Engineer: A tryptophan sits on a strand of our target, a SnoaL-like protein, in a site bordered by acidic loops.

The target sequence is: MTTSNLVPASAKPSAATASATATAGEILVRFANSIDTQDWEALGALLEPEFEATYVHTGETFDRDGFVALNRDYPGSWRFEHQQVVDGGDVGALRARVSDATGESDEVHHVATFARVRGGLVTELTEVWAEVSTPDPSRR

The starting 90-residue minibinder is: MLAEKIRKMIEIIDKEIEELEKLLQFYPPPYTSEEALRKALGGEEDDEESKEYYRQLWIEMGEVRKEIQREISRLRRKKAALEEILKALQ

Predicted structure:
Amino acid sequence: MTTSNLVPASAKPSAATASATATAGEILVRFANSIDTQDWEALGALLEPEFEATYVHTGETFDRDGFVALNRDYPGSWRFEHQQVVDGGDVGALRARVSDATGESDEVHHVATFARVRGGLVTELTEVWAEVSTPDPSRR
Amino acid sequence: MLAEKIRKMIEIIDKEIEELEKLLQFYPPPYTSEEALRKALGGEEDDEESKEYYRQLWIEMGEVRKEIQREISRLRRKKAALEEILKALQ
């Protein structure tokens, strides 16, 4: 019986390999976790080769490798903690809290990230960043 | 008086924090890029030496920004401790 060794390997690629049916909400959770754990290979694997990111606050765009490098190379050790995910199927939104992982700084940012997904990969992504600051007393 | 001295120390800390916060606006936060920094400084685009220069500058200025943020955090902790002492004196 020559077929007894044909039990297929059930090993799947890592959890970062999304199925073609994954929703934008599911992918955005993996996106946030990839950044929080500094798994830049996993982050890149969620993005289409022709991926484009837009930073609304600067008007800049980035391709896949540029976006991954931006997140990888900025100085410091950071937590990236998703706070809210809105899942619209092929589009979705994430808000994340970004903070100093060392605890030496009280610096906090929030980012709103909007993504379009196709075939289990992010095709485009738009981000708006805001720094958490002390309110200006004069604004009342 | 001790309470008046503490209030003056808090006032000095607040002014120092204000100056450091003004300084922060000249240093790139994590939501900027080396290209955004180059444009803000009026630098020329398009050769590899220039790109490498601004990448290194972005990293170095990001490090300085982290130092400023650490100092602001330290000052805020010092202020909070002084506020606790002031409270205990009342």
């Amino acid at each position: 019986m020559t077929t007894s060794n044909l039990v297929p390997a059930s090993a799947k690629p890592s959890a970062a390999t999304a199925s073609a049916t994954a929703t934008a909400g599911e992918i955005l959770v993996r996106f946030a976790n990839s950044i929080d754990t500094q798994d830049w290979e996993a982050l890149g694997a969620l993005l289409e080769p022709e991926f484009e990111a837009t930073y609304v606050h600067t008007g800049e765009t980035f391709d896949r490798d540029g976006f991954v490098a931006l997140n990888r190379d900025y100085p410091g050790s950071w937590r990236f903690e998703h706070q809210q995910v809105v899942d619209g199927g092929d589009v979705g939104a994430l808000r994340a809290r970004v903070s100093d992982a060392t605890g030496e700084s009280d610096e906090v940012h929030h980012v709103a990230t909007f993504a379009r997904v196709r075939g289990g990969l992010v095709t485009e992504l738009t981000e708006v960043w805001a720094e958490v600051s002390t309110p200006d007393p004069s604004r009342r | 008086m001790l309470a008046e001295k503490i209030r003056k120390m808090i006032e000095i800390i607040d002014k120092e924090i204000e100056e450091l916060e003004k300084l922060l606006q000249f240093y790139p936060p994590p939501y900027t890029s080396e290209e955004a920094l180059r444009k803000a400084l009026g630098g020329e685009e398009d050769d590899e030496e220039s790109k490498e220069y601004y990448r290194q500058l972005w990293i170095e200025m990001g490090e300085v920004r982290k130092e400023i943020q650490r100092e602001i955090s330290r000052l805020r902790r010092k202020k909070a401790a002084l506020e606790e002492i002031l409270k205990a004196l009342q």

Analyst: The structures here are modeled, and every effect on binding is a prediction drawn from them, not a measurement. Each design modifies the best one so far, the template.

Engineer: Binder Arg76, on helix 3, only grazes target Thr134. What happens to affinity with R76K?

Analyst: Predicted affinity holds steady, so the template stays. The lysine just brushes target Asp106, and binder Lys66 loses its salt bridge to target Glu107. Exchanging positive side chains at the rim probably matters little.

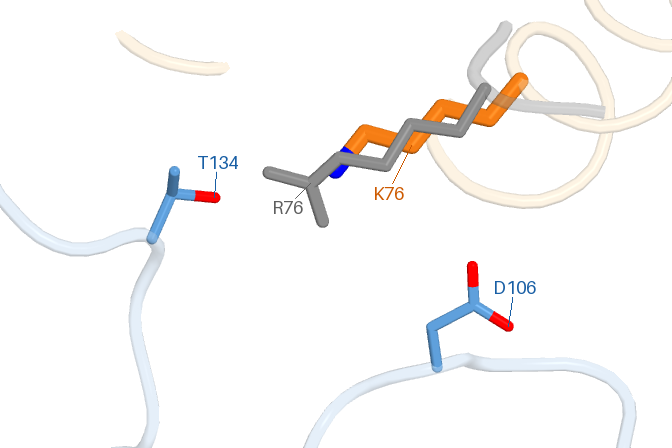
R76K near target Asp106 and Thr134, with the old side chain gray, the new one orange and target residues blue. Throughout, dashed lines are the polar contacts of just the one model drawn; the text goes by what most predictions agree on, which may be fewer bonds.

Engineer: Binder loop residue Ser33 hydrogen-bonds to target Glu60 and touches Phe62. On helix 3, Arg70 pairs with target Glu104, and Ser73 bonds to the target's Asp106 backbone. Is S33L+R70N+S73Y a gain, loss or wash?

Analyst: A large predicted loss. No reliable bound arrangement emerges. Removing those polar links together may be responsible, but no single change can be blamed.

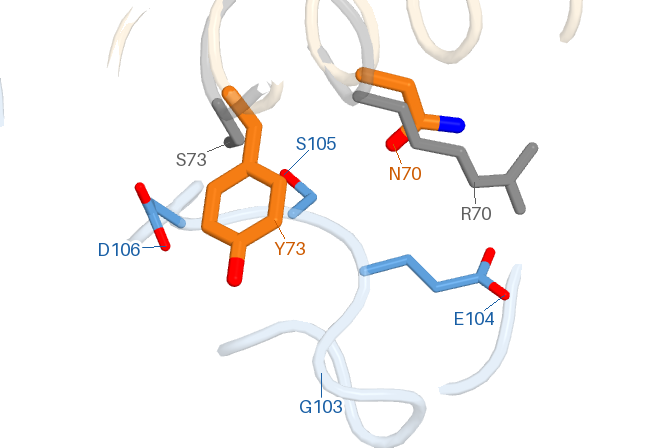
S73Y and R70N overlaid on the template's pose, beside target Glu104, Ser105 and Asp106.

Engineer: Does S33T+R70I, replacing the same partners of target Glu60 and Glu104, outperform the template?

Analyst: No, it is predicted to underperform. Binder Thr33 keeps the hydrogen bond and adds packing, while Ile70 touches target Glu104 without pairing with its charge. Binder Lys66 also loses target Trp78 and Glu107. These losses may outweigh a new bridge from binder Arg77 to target Asp106.

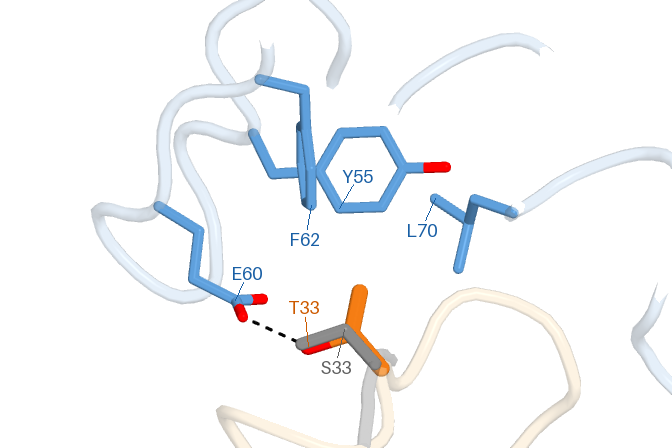
S33T among target Tyr55, Glu60, Phe62 and Leu70.

Engineer: Binder Lys66, on helix 3, lies against target Trp78 and bridges to Asp100 and Glu107. How does K66Q fare?

Analyst: Far better in the prediction, and it becomes the template. Gln66 nestles against target Gly76 and Trp78 and hydrogen-bonds to the Ser77 backbone, while binder Arg70 picks up target Asp100. A neutral amide probably suits this spot, where an aromatic ring meets exposed backbone, better than a charge that is costly to strip of water.

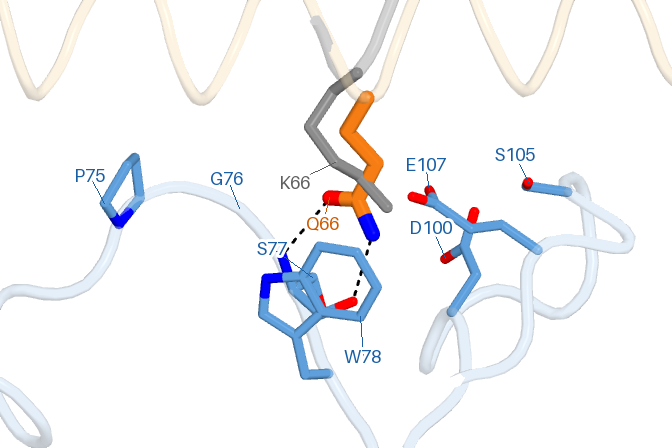
K66Q with target Gly76, Ser77, Trp78, Asp100 and Glu107.

Engineer: Binder Gln69, a turn further along, rests on target Glu107. What does Q69K do to affinity?

Analyst: Computed affinity is about level, and the template stays. Lys69 adds a salt bridge to target Glu131, while binder Ser73 loses packing against target Asp106. Competition from water may limit that bridge's value.

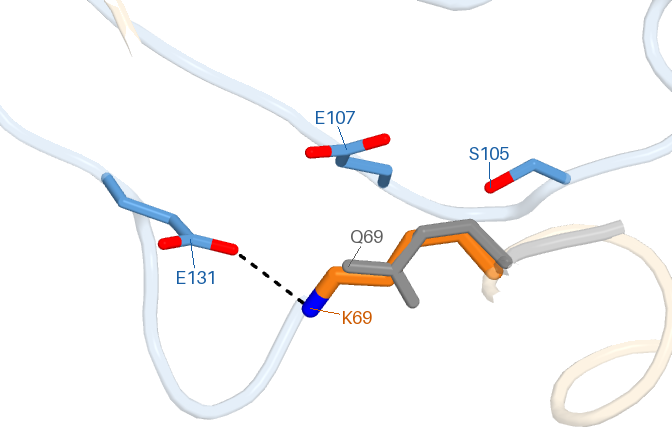
Q69K near target Ser105, Glu107 and Glu131.

Engineer: Binder Ala36, on helix 2, skims target Glu60, Arg55 on helix 3 pairs with target Asp73, and Gln66 meets target Trp78. Gain, loss or wash for A36V+R55Y+Q66D?

Analyst: A heavy predicted loss, with no dependable complex. Removing a salt bridge while bringing an acid near target Asp100 plausibly hurts, though the effects are not separated.

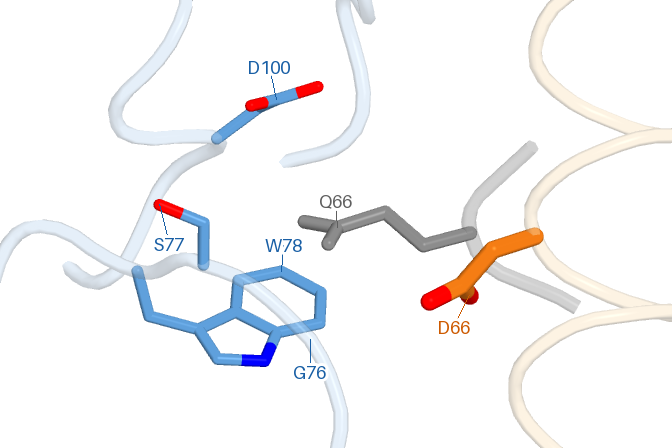
Q66D superimposed on the template's pose, with target Ser77, Trp78 and Asp100.

Engineer: Binder Glu35, on helix 2, hardly reaches target Glu60, while Gln66 bonds to the target's Ser77 backbone. Does E35D+Q66E beat the template?

Analyst: No, it is expected to bind far worse, and its placement is uncertain. Glutamate has glutamine's shape but cannot donate that hydrogen bond, and target Asp100 may repel it. E35D could contribute too.

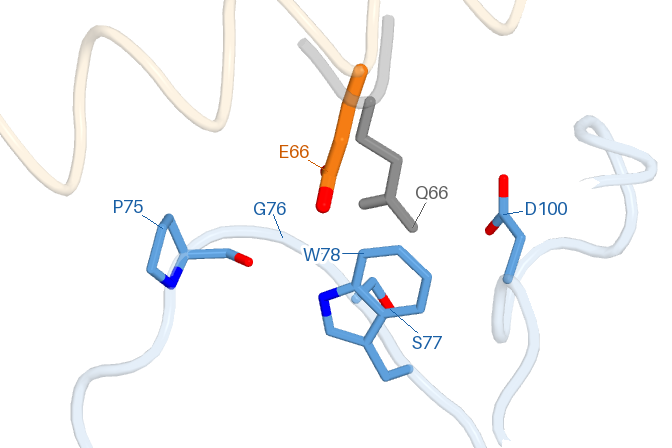
Q66E laid onto the template's pose, near target Ser77, Trp78 and Asp100.

Engineer: Binder Pro29, in the loop, and Gly62, on helix 3, lightly touch target Tyr74 and Pro75, respectively. How does P29Y+G62R compare?

Analyst: It fares much worse in the prediction, without a convincing docked position. Two bulky side chains may crowd a place where the proteins approach closely.

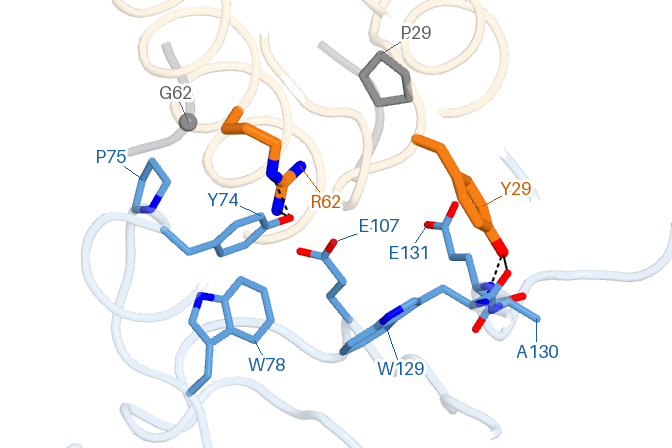
P29Y and G62R with target Tyr74, Pro75, Trp78 and Trp129.

Engineer: Binder loop residue Tyr31 leans on target His57 and Trp129 and makes a backbone bond to Tyr74. Binder Glu35 grazes target Glu60. Where does affinity go with Y31F+E35Y?

Analyst: It is predicted to hold steady, so neither change is kept. Binder Phe31 spreads onto target Trp78, Val98 and His109, and Tyr35 settles against target Glu60. The contacts do not explain why this brings no benefit.

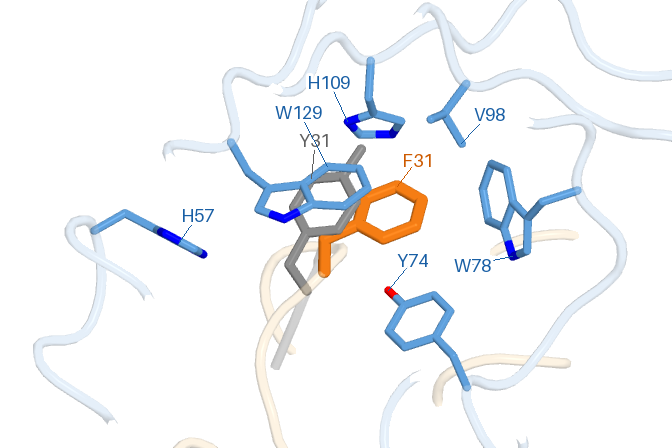
Y31F among target His57, Tyr74, Trp78, His109 and Trp129.

Engineer: Back at binder Pro29 and Gly62, with their faint contacts to target Tyr74 and Pro75: is P29A+G62A a gain, loss or wash?

Analyst: A predicted gain, and both enter the template. Ala62 fits against target Tyr74 and Pro75, while Ala29 remains marginal. Binder Pro30 reaches target Trp129, though Gln66 loses its bond to target Ser77. A methyl at 62 may fill a small gap and steady the helix, but either change could be helping.

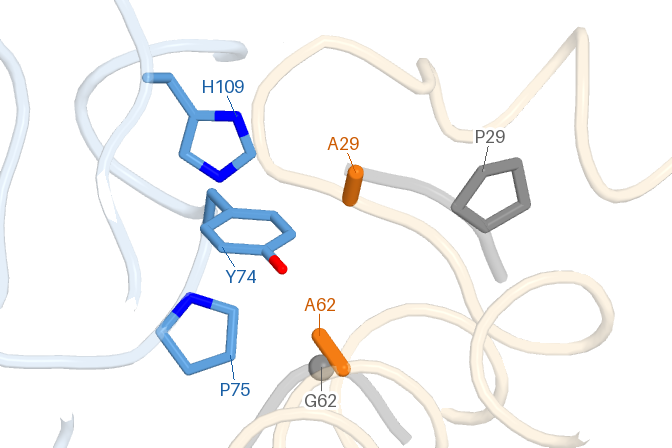
G62A and P29A beside target Tyr74, Pro75 and His109.

Engineer: Binder Leu24 on helix 1 and Glu34 on helix 2 have no lasting target contact, and Gln69 rests on target Glu107. Does L24A+E34P+Q69K outperform the template?

Analyst: Yes, it is predicted to, and all three carry forward. Lys69 bridges to target Glu131, Pro34 brushes target Leu70, and Ala24 stays off the interface. Binder Ser73 and Arg76 gain polar links to target Asp106. Q69K alone makes little difference on the earlier template, so the combination probably matters, perhaps with proline stiffening the start of helix 2.

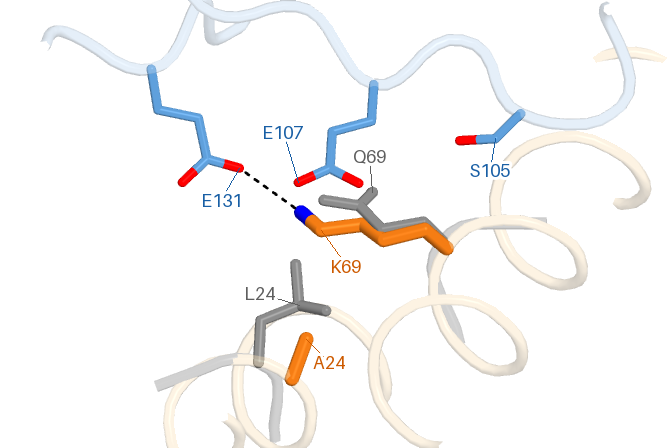
Q69K and L24A, with target Ser105, Glu107 and Glu131.

Engineer: Binder Tyr31 now touches target His57, His109 and Trp129, with a backbone bond to His57. How does Y31H fare?

Analyst: About equally in the model, leaving the template as it is. His31 loses target His109 but keeps the backbone bond, which may matter more than the ring's identity.

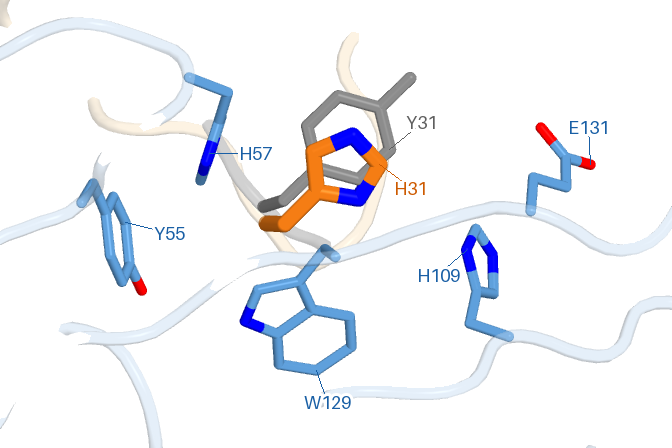
Y31H near target His57, His109 and Trp129.

Engineer: On binder helix 3, Trp58 covers target Leu70, Asp73 and Tyr74. Ala62 meets target Tyr74 and Pro75, and Gln66 meets target Pro75 and Trp78. What happens to affinity with W58H+A62Y+Q66Y?

Analyst: Predicted affinity falls sharply. His58 retains only target Tyr74, Tyr62 extends to target Trp78, and Tyr66 bonds instead to target Asp100 and Thr102. Binder Arg55 loses its salt bridge. Reduced coverage and added bulk may together unseat the helix.

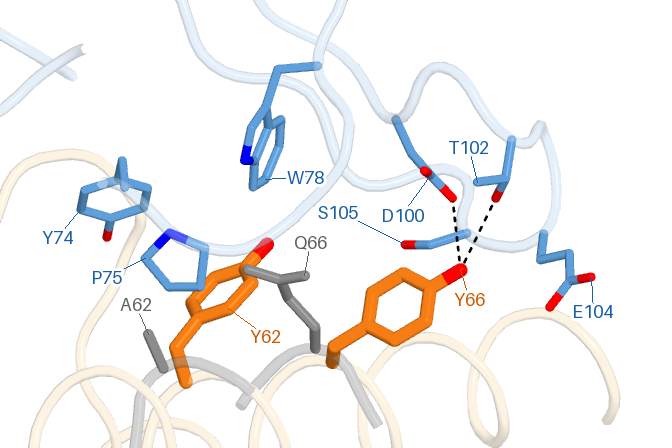
Q66Y and A62Y with target Tyr74, Pro75, Trp78, Asp100 and Thr102.

Engineer: Binder Ala36 skims target Glu60, Arg70 pairs with target Glu104, and Arg77 on helix 3 grazes target Gly103 and Glu104. Gain, loss or wash for A36T+R70K+R77K?

Analyst: A computed wash, so none is kept. Thr36 hydrogen-bonds to target Glu60, Lys70 preserves the bridge, and Lys77 stays peripheral. Binder Ser73 loses its bonds to target Asp106, possibly cancelling any benefit.

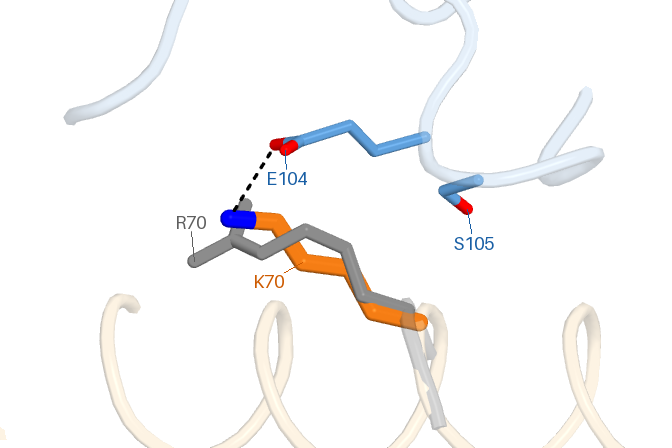
R70K beside target Glu104 and Ser105.

Engineer: Binder loop residue Pro30 sits among target Tyr74, Trp78, His109 and Trp129. Arg55 pairs with target Asp73, and Ser73 bonds to target Asp106. Does P30L+R55Y+S73G beat the template?

Analyst: No, its predicted binding is weaker. Leu30 keeps those aromatic neighbors and adds target Val98, but binder Tyr55 trades the salt bridge for a hydrogen bond and packing, and Gly73 nearly loses contact. Weaker polar anchoring and a more flexible helix are plausible causes.

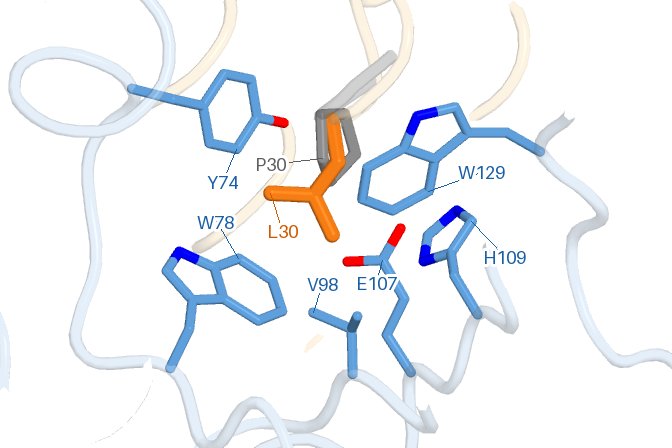
P30L among target Tyr74, Trp78, Val98, His109 and Trp129.

Engineer: Binder Ala29 only brushes target Tyr74. How does A29L fare?

Analyst: Worse, by prediction. Leu29 makes glancing contacts with target Tyr74, His109 and Glu131, while binder Pro30 loses target Trp129. The larger side chain probably nudges the loop out of place.

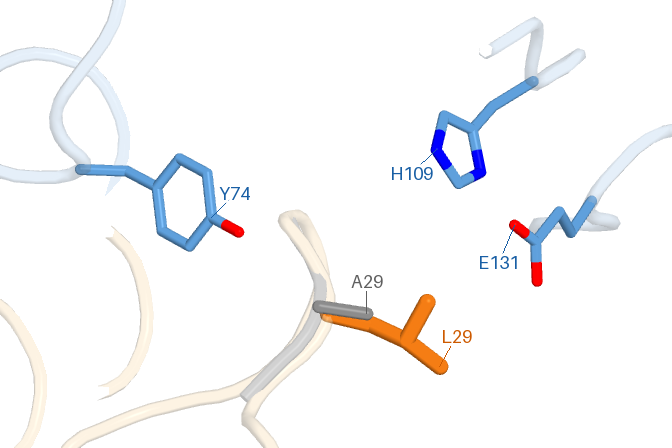
A29L near target Tyr74, His109 and Glu131.

Engineer: Binder Tyr31 still lies against target His57, His109 and Trp129, and Arg70 against target Glu104 and Ser105. What does Y31A+R70K do to affinity?

Analyst: Modeled affinity holds steady, and the template stays. Ala31 keeps the backbone bond to target His57 and touches target Tyr55 and Trp129, while Lys70 retains the salt bridge. Backbone at 31 and charge at 70 seem to be what count.

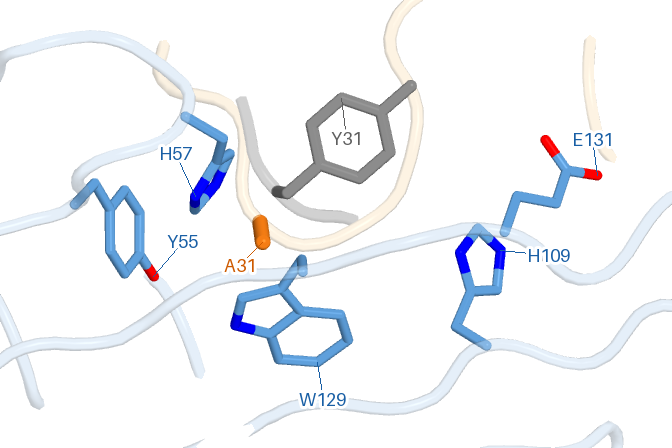
Y31A with target Tyr55, His57, His109 and Trp129.

Engineer: Which design comes out best overall?

Analyst: The one carrying L24A+P29A+E34P+G62A+K66Q+Q69K. It is predicted to bind far better than the start, with a confidently modeled interface.

Its sequence is: MLAEKIRKMIEIIDKEIEELEKLAQFYPAPYTSPEALRKALGGEEDDEESKEYYRQLWIEMAEVRQEIKREISRLRRKKAALEEILKALQ

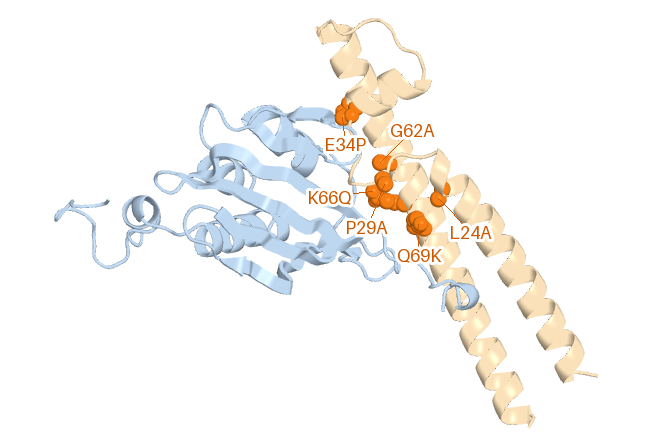
The final complex, with the target pale blue, the binder pale orange and side chains that differ from the start as orange spheres.

Engineer: What does this target want from a binder?

Analyst: The predictions favor a close fit around target Tyr74, Pro75 and Trp78. On the binder, that means neutral Gln66, the clearest single improvement, along with small Ala62, broad aromatic Trp58 and nonpolar Pro30. Binder position 31 tolerates several side chains while its backbone bonds to target His57.

Around that center, they favor positive binder residues facing target acids: Arg55 to Asp73, Arg65 and Lys69 to the Glu107 and Glu131 patch, and arginine or lysine at 70 to Glu104. Small hydroxyls at binder 33 and 73 reach target Glu60 and Asp106.

They disfavor bulk at binder 29. On evidence from combined changes only, they also argue against bulk at 62, an acid or tyrosine at 66, a smaller ring at 58, and stripping the charged and hydroxyl anchors from the rim.